# Tuning a nanobody against a phage head-tail connector protein

The nanobody covered a largely helical, acid-rich surface on the head-tail connector protein of an unclassified Caudoviricetes phage. That surface joined a stretch near the N-terminus to a later loop and helix. All structures here were computed, and the effect of each change was inferred from those predictions rather than measured.

Target sequence: MTNYTDYDFYKNIYKGDMPETDFNKVIVRASYEVQKNIFNRDIKGYEDEVQMATCSVADILLKVEQLENKKDTILSNNNLKSESVGDYSRTFDTLGIDNVNVEISNQKEKIKEKLRRYLLHTGLLYRGV

Starting nanobody: QVQLQESGGGSVQAGGSLKLSCAASGRTFSTYAIGWFRQAPGQDREFVATIYRLGYTYYADSVKGRFTISRDNAKNTGYLQMNSLKPEDTAVYYCAAIRFGSASRPSSADYWGQGTQVTVSS

This is the structural model for those sequences.
């Protein structure tokens, strides 16, 4: 699948802040997310909108990746806070994990909002009857 | 197919102004970004400015504040207003039509014009 935009557009037109190495990590997934939501429609005539939308999704997906990495670190470093002996169950500290999962869910909801803001007027998001 | 023709080049003294035009014919020109590039003798083509269909613009640092890109989609024409010209602006100026990505790279251009000479004297 060809990406819907590139780093030069992201940096110079969209005015995004992420470094190119981070953009390269997320651009394929950002393009696929947009493609899925427009049902693989031909974007002829709406290239500017699709590129802007893809840049905004790329920002969100980078944040999600950072949150996933934070979750992995919490699991690796402090998974066991207490342990019962005998008939008692083991207790894992999941409070940090729950907070991170809520934020991941919030970021994923923002993807739909960003897609509507850039693409709603184009008809590309239409789901049919 | 898009066909591009530049006009408005010429000679001017340093500090002067010129306005270049890029007239287009063919289908769907109005959906392309319009870019301007320039090439001095013995050098590669260099990005100057781009304007997208929705009006987003981007300029090379060397021309920012002196050049203004615009477009008139009803006339299928792009414009480059060049003010405060310097001898280093001397080059053949090319317009380009670009469908995707930033127009800062010549490889992004789908169609090229034939070029118009701009000469800036000291």
């Amino acid at each position: 699948m060809t990406n819907y935009t590139d780093y030069d557009f992201y940096k110079n037109i969209y005015k995004g802040d992420m470094p190119e190495t981070d953009f390269n990590k997320v651009i394929v997934r950002a393009s696929y997310e947009v493609q899925k939501n427009i049902f693989n429609r031909d974007i002829k005539g709406y290239e500017d909108e699709v590129q802007m939308a893809t840049c905004s999704v790329a920002d969100i997906l980078l944040k999600v990746e950072q949150l996933e990495n934070k979750k992995d670190t919490i699991l690796s470093n402090n998974n066991l806070k207490s342990e019962s002996v005998g008939d008692y169950s083991r207790t894992f500290d999941t409070l940090g994990i729950d907070n991170v999962n809520v934020e991941i869910s919030n970021q994923k909801e923002k993807i739909k909002e960003k897609l509507r803001r850039y693409l709603l007027h184009t008809g590309l998001l239409y789901r049919g009857v | 197919q898009v066909q591009l023709q530049e006009s408005g080049g010429g000679s001017v003294q340093a500090g002067g102004s010129l306005k270049l035009s890029c007239a287009a014919s063919g289908r769907t020109f109005s959906t392309y970004a319009i870019g301007w590039f320039r090439q001095a003798p013995g050098q590669d083509r260099e990005f100057v400015a781009t304007i997208y269909r929705l009006g987003y613009t981007y300029y090379a640092d060397s021309v920012k504040g002196r050049f203004t890109i615009s477009r008139d989609n009803a006339k299928n024409t792009g414009y480059l207003q060049m003010n405060s010209l310097k001898p280093e602006d001397t080059a053949v100026y090319y317009c380009a039509a670009i469908r995707f990505g930033s127009a800062s790279r010549p490889s992004s251009a789908d169609y090229w014009g034939q070029g118009t000479q701009v000469t800036v004297s000291s």

Numbering runs sequentially along each chain, rather than by Kabat or IMGT. Every change was to the nanobody and was made on the current lead, the best design up to that point.

At the start, CDR1 brushed target K44 and G45. CDR2 lay across the target's F9, N12, I13, D48, E49 and M52, while CDR3 reached its D8, D42, I43, E47 and Q51.

## 1. L54F and F100I

The L54F and F100I changes seemed to hurt predicted binding badly. In CDR2, L54 had rested against target D48 and E49, with its backbone hydrogen-bonded to D48. In CDR3, F100 had leaned on target I43 and E47. The variant had no reliable docked structure, so neither a bulky ring at 54 nor a beta-branched residue at 100 could be singled out.

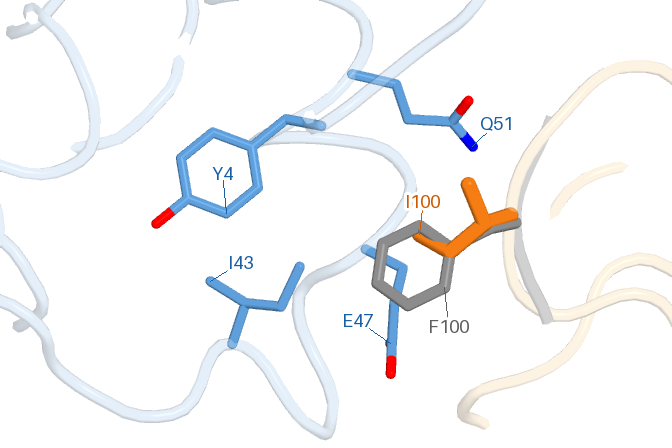
F100I near target Y4, I43, E47 and Q51, with the old side chain gray, the new one orange and target residues blue. Dashes in these pictures mark polar contacts in a single prediction; the text goes by what most predictions agree on, which may be fewer bonds.

## 2. S108N

With S108N in place, affinity was predicted to increase. S108 in CDR3 had made no lasting contact, whereas asparagine just reached target D6. Its longer side chain can donate a hydrogen bond to a carboxylate, which may explain the gain, although nanobody R99 stopped packing against target E47. This candidate became the current lead.

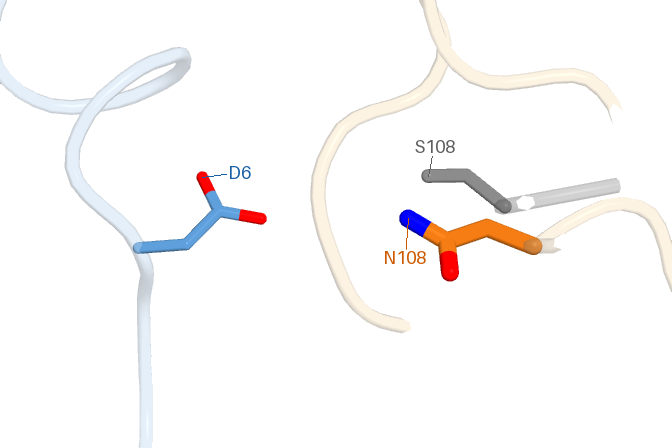
S108N beside target D6.

## 3. A33S and N108S

The way I saw it, A33S with N108S was a predicted loss for binding. The new CDR1 serine grazed target D48, which alanine had not. Reverting 108 gave up the touch on target D6, and the S102 backbone bond to D6 and the R105 salt bridge to target D8 went too. I suspected the reversion, since it undid the previous gain. The lead kept N108.

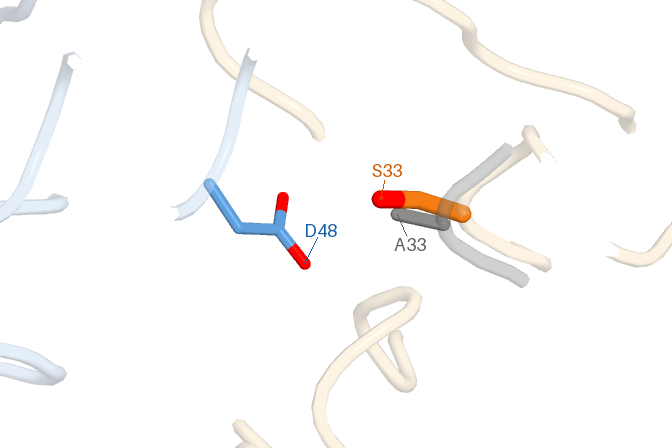
A33S beside target D48.

## 4. T31D, A33S and F100L

The T31D, A33S and F100L variant was predicted to bind more avidly than the current lead. D31 kept threonine's light contact with target G45 and E47 and also neared K44, a complementary charge. S33 again grazed target D48. L100 held on to target Y4 and E47 but traded I43 for Q51.

Elsewhere, R99 regained its packing on target E47, the G101 backbone bonded to target Q51, and S102 settled against target F9. A flexible leucine may have let CDR3 seat better, but no change was isolated. All three were carried forward.

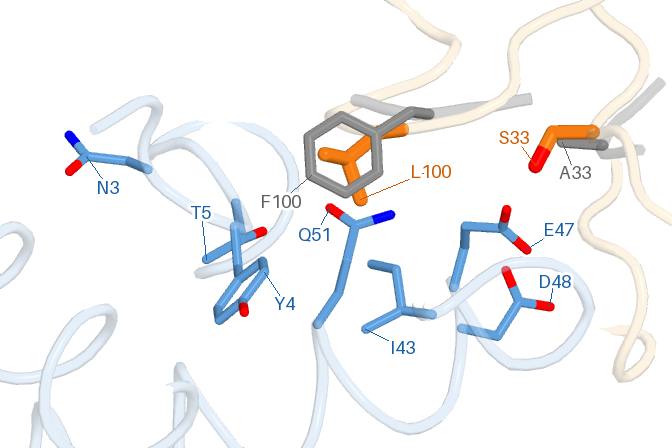
F100L and A33S among target Y4, I43, E47, D48 and Q51.

## 5. S104R and N108S

With S104R and N108S, modelled binding weakened sharply, and no convincing complex formed. S104 had sat lightly against target D8 and N12, and N108 was by now hydrogen-bonded to target D6. Serine at 108 had been compatible with docking earlier, so I suspected that arginine crowded position 104, despite the acid nearby.

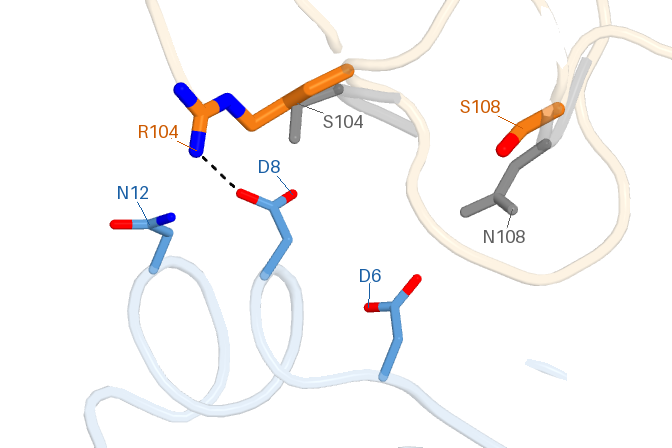
S104R and N108S near target D6, D8 and N12.

## 6. L54D and G101I

The L54D and G101I changes appeared very damaging, with no trustworthy binding mode predicted. Aspartate put a negative charge where leucine had met the acidic target residues D48 and E49. Isoleucine added bulk where glycine's backbone had bonded to target Q51. Repulsion or crowding could each have been enough.

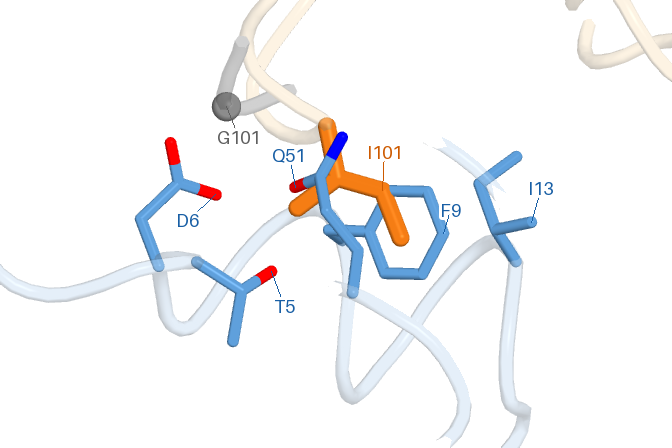
G101I laid onto the earlier design's pose, near target T5, D6, F9, I13 and Q51.

## 7. L54I

Given L54I alone, affinity was expected to decrease steeply. Isoleucine kept the backbone bond and packing with target D48 but lost leucine's contact with E49. The two residues are isomers, so shape seemed to matter more here than hydrophobicity, though that contact was a modest explanation for so large a drop.

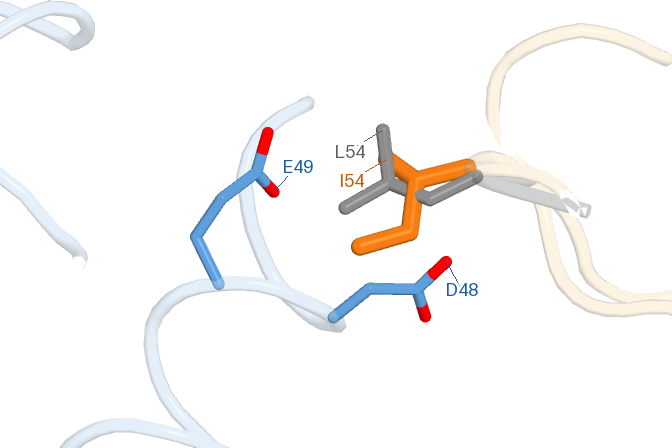
L54I beside target D48 and E49.

## 8. R53H, L54F and G101R

As I read the prediction, R53H, L54F and G101R were a heavy loss for binding. R53 in CDR2 had formed a salt bridge with target E49 and a hydrogen bond to the target G45 backbone, while its own backbone bonded to D48. Histidine is shorter and mostly neutral, and the other changes enlarged the residues facing target D48 and Q51. No dependable pose remained to help divide the blame.

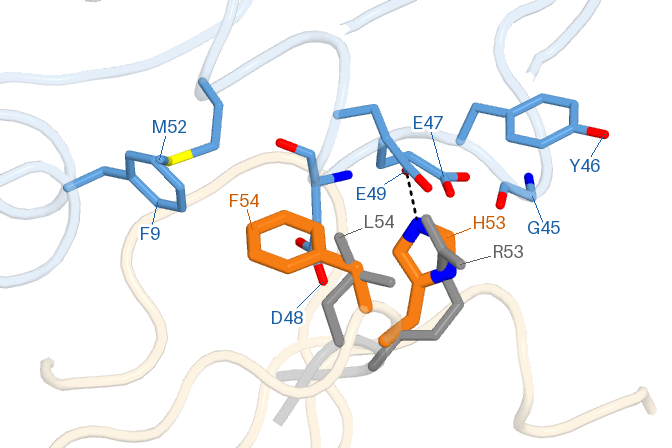
L54F and R53H near target G45, E47, D48, E49 and M52.

## 9. Y56M, R99N and N108Y

The Y56M, R99N and N108Y variant was expected to bind far less avidly than the current lead, and it did not dock convincingly. Y56 in CDR2 had covered target I13 and M52, R99 had paired with target D42 and E47, and N108 had bonded to target D6. The candidate gave up an aromatic face, a positive charge and a compact donor all at once.

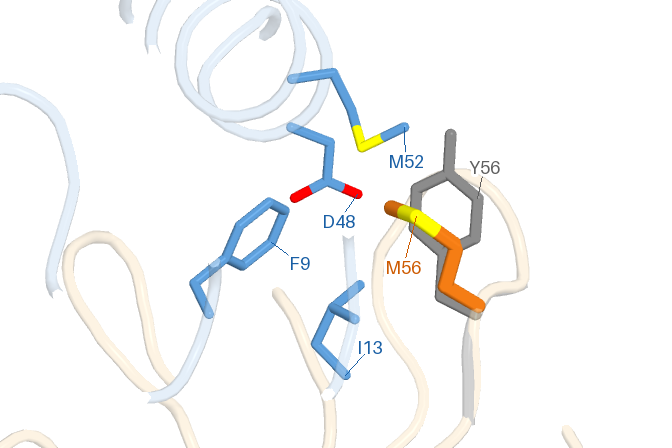
Y56M near target F9, I13, D48 and M52.

## 10. T28S, G101D and R105Y

With T28S, G101D and R105Y, computed binding fell a long way, leaving no credible pose. T28 had only skimmed target K44, making it the least likely culprit. R105 had formed salt bridges with target D6 and D8, which tyrosine cannot do. Aspartate at 101 added both bulk and negative charge next to target Q51, on an already acidic surface.

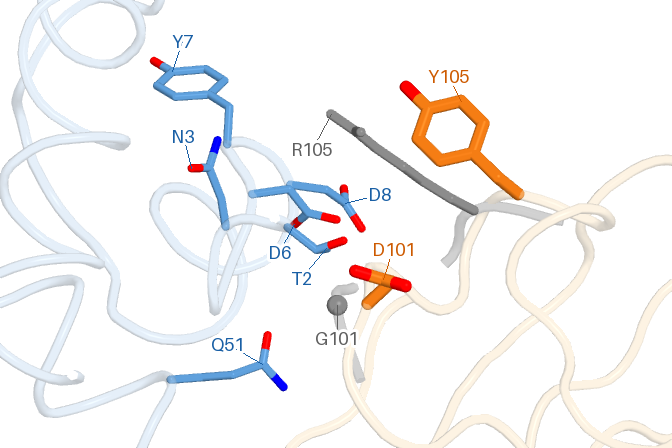
R105Y and G101D near target D6, Y7, D8 and Q51.

## 11. Y52F, L100N and R105Y

The Y52F, L100N and R105Y changes seemed to do severe harm in the model, which could not place the nanobody with confidence. Y52 in CDR2 had nestled against target F9, I13 and D48, and phenylalanine removed its hydroxyl. Asparagine put a polar group where L100 had met target Y4, E47 and Q51. The charge facing target D6 and D8 was also lost again.

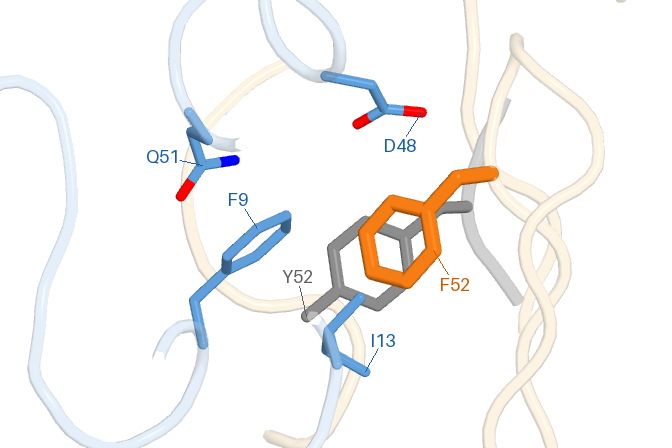
Y52F among target F9, I13, D48 and Q51.

## 12. R53P

In the event of R53P, affinity was predicted to drop substantially. Proline merely rested on target D48, without arginine's bonds to G45, D48 or E49, as might be expected of a residue with neither a charge nor a backbone NH. Y56 picked up contact with target D48, but R105 let go of target D6, suggesting that the disturbance reached CDR3.

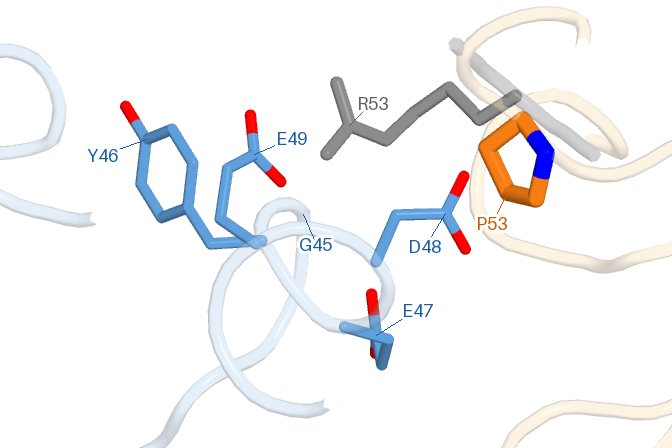
R53P beside target G45, D48 and E49.

## 13. Y52F and L54M

To my eye, Y52F with L54M was a major predicted loss for binding. Both changes looked conservative, yet no reliable complex emerged. The ring against target F9, I13 and D48 lost its hydroxyl, and the residue against target D48 and E49 lost its branch. Y52F was never tried alone, so the hydroxyl's importance stayed unproven.

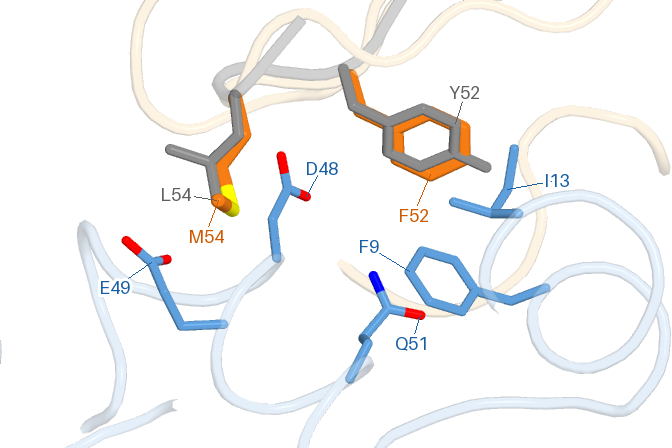
Y52F and L54M near target F9, I13, D48 and E49.

## 14. R53Y

The R53Y variant was predicted to bind much less avidly than the current lead, and it had no well-defined pose. Tyrosine is large and can donate a hydrogen bond, but it cannot form a salt bridge with target E49. Together with R53P, this suggested that the site needed arginine's charge and its reach to target G45.

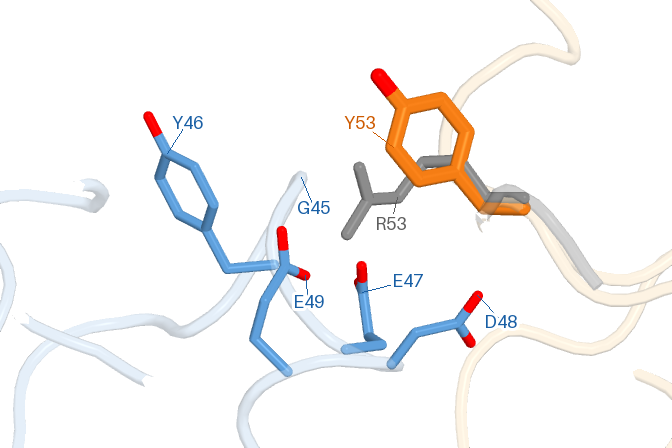
R53Y near target G45, D48 and E49.

## 15. S102T, S104K and R105K

With S102T, S104K and R105K, predicted binding weakened greatly. T102 still met target D8 but lost serine's contact with F9 and backbone bond to D6. K104, like serine, only brushed target D8 and N12. K105 grazed target D8 without either of arginine's salt bridges.

R99 also lost its bridge to target D42 and packing on E47, and L100 left target Y4. Extra positive charge apparently could not make up for a poorer CDR3 fit.

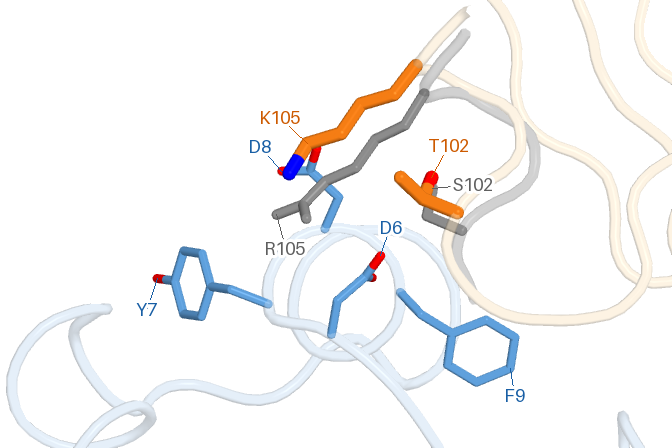
S102T and R105K near target D6, D8 and F9.

## 16. A103G and P106L

The A103G and P106L changes seemed to help predicted binding. Neither CDR3 position made steady contact with the target before or after, and R105 even lost its salt bridge to target D6. The contacts did not explain the gain, though both changes could have loosened the loop. This candidate became the current lead.

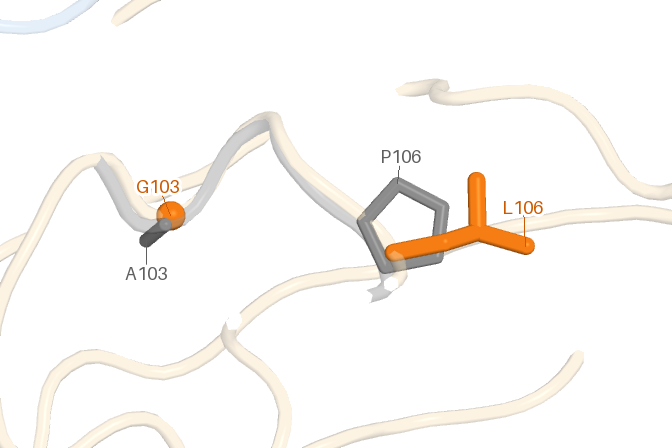
A103G and P106L, with no target residue close enough to be drawn.

## What this target wants from a binder

The best design overall carried T31D, A33S, F100L, A103G, P106L and S108N. It was predicted to bind far better than the start, with a confidently modelled interface.

Final nanobody: QVQLQESGGGSVQAGGSLKLSCAASGRTFSDYSIGWFRQAPGQDREFVATIYRLGYTYYADSVKGRFTISRDNAKNTGYLQMNSLKPEDTAVYYCAAIRLGSGSRLSNADYWGQGTQVTVSS

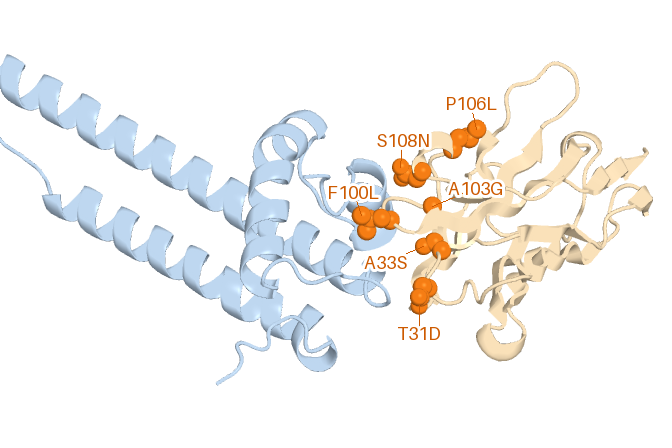
The final complex, with the target pale blue, the nanobody pale orange and the changed side chains as orange spheres.

In CDR2, the predictions favored keeping R53 for target G45 and E49, and L54 against target D48 and E49. Single changes gave the firmest evidence for those two. Y52, Y56 and Y58 stayed as aromatic cover for the target's F9, I13 and M52 patch, with Y58 also bonding to N12.

In CDR3, they favored arginines at 99 and 105 for target E47 and D8, leucine at 100 against target Y4, E47 and Q51, and asparagine at 108 for target D6. Small residues suited 101, 102 and 104, with G101 and S102 bonding through their backbones. Most of these preferences rested on combined changes.

The predictions argued against replacing R53 or L54, enlarging G101, swapping out the CDR3 arginines, or adding long cations at 104 just because the target is acidic. The gains came with changes at the rim and within CDR3, while CDR2 was left intact.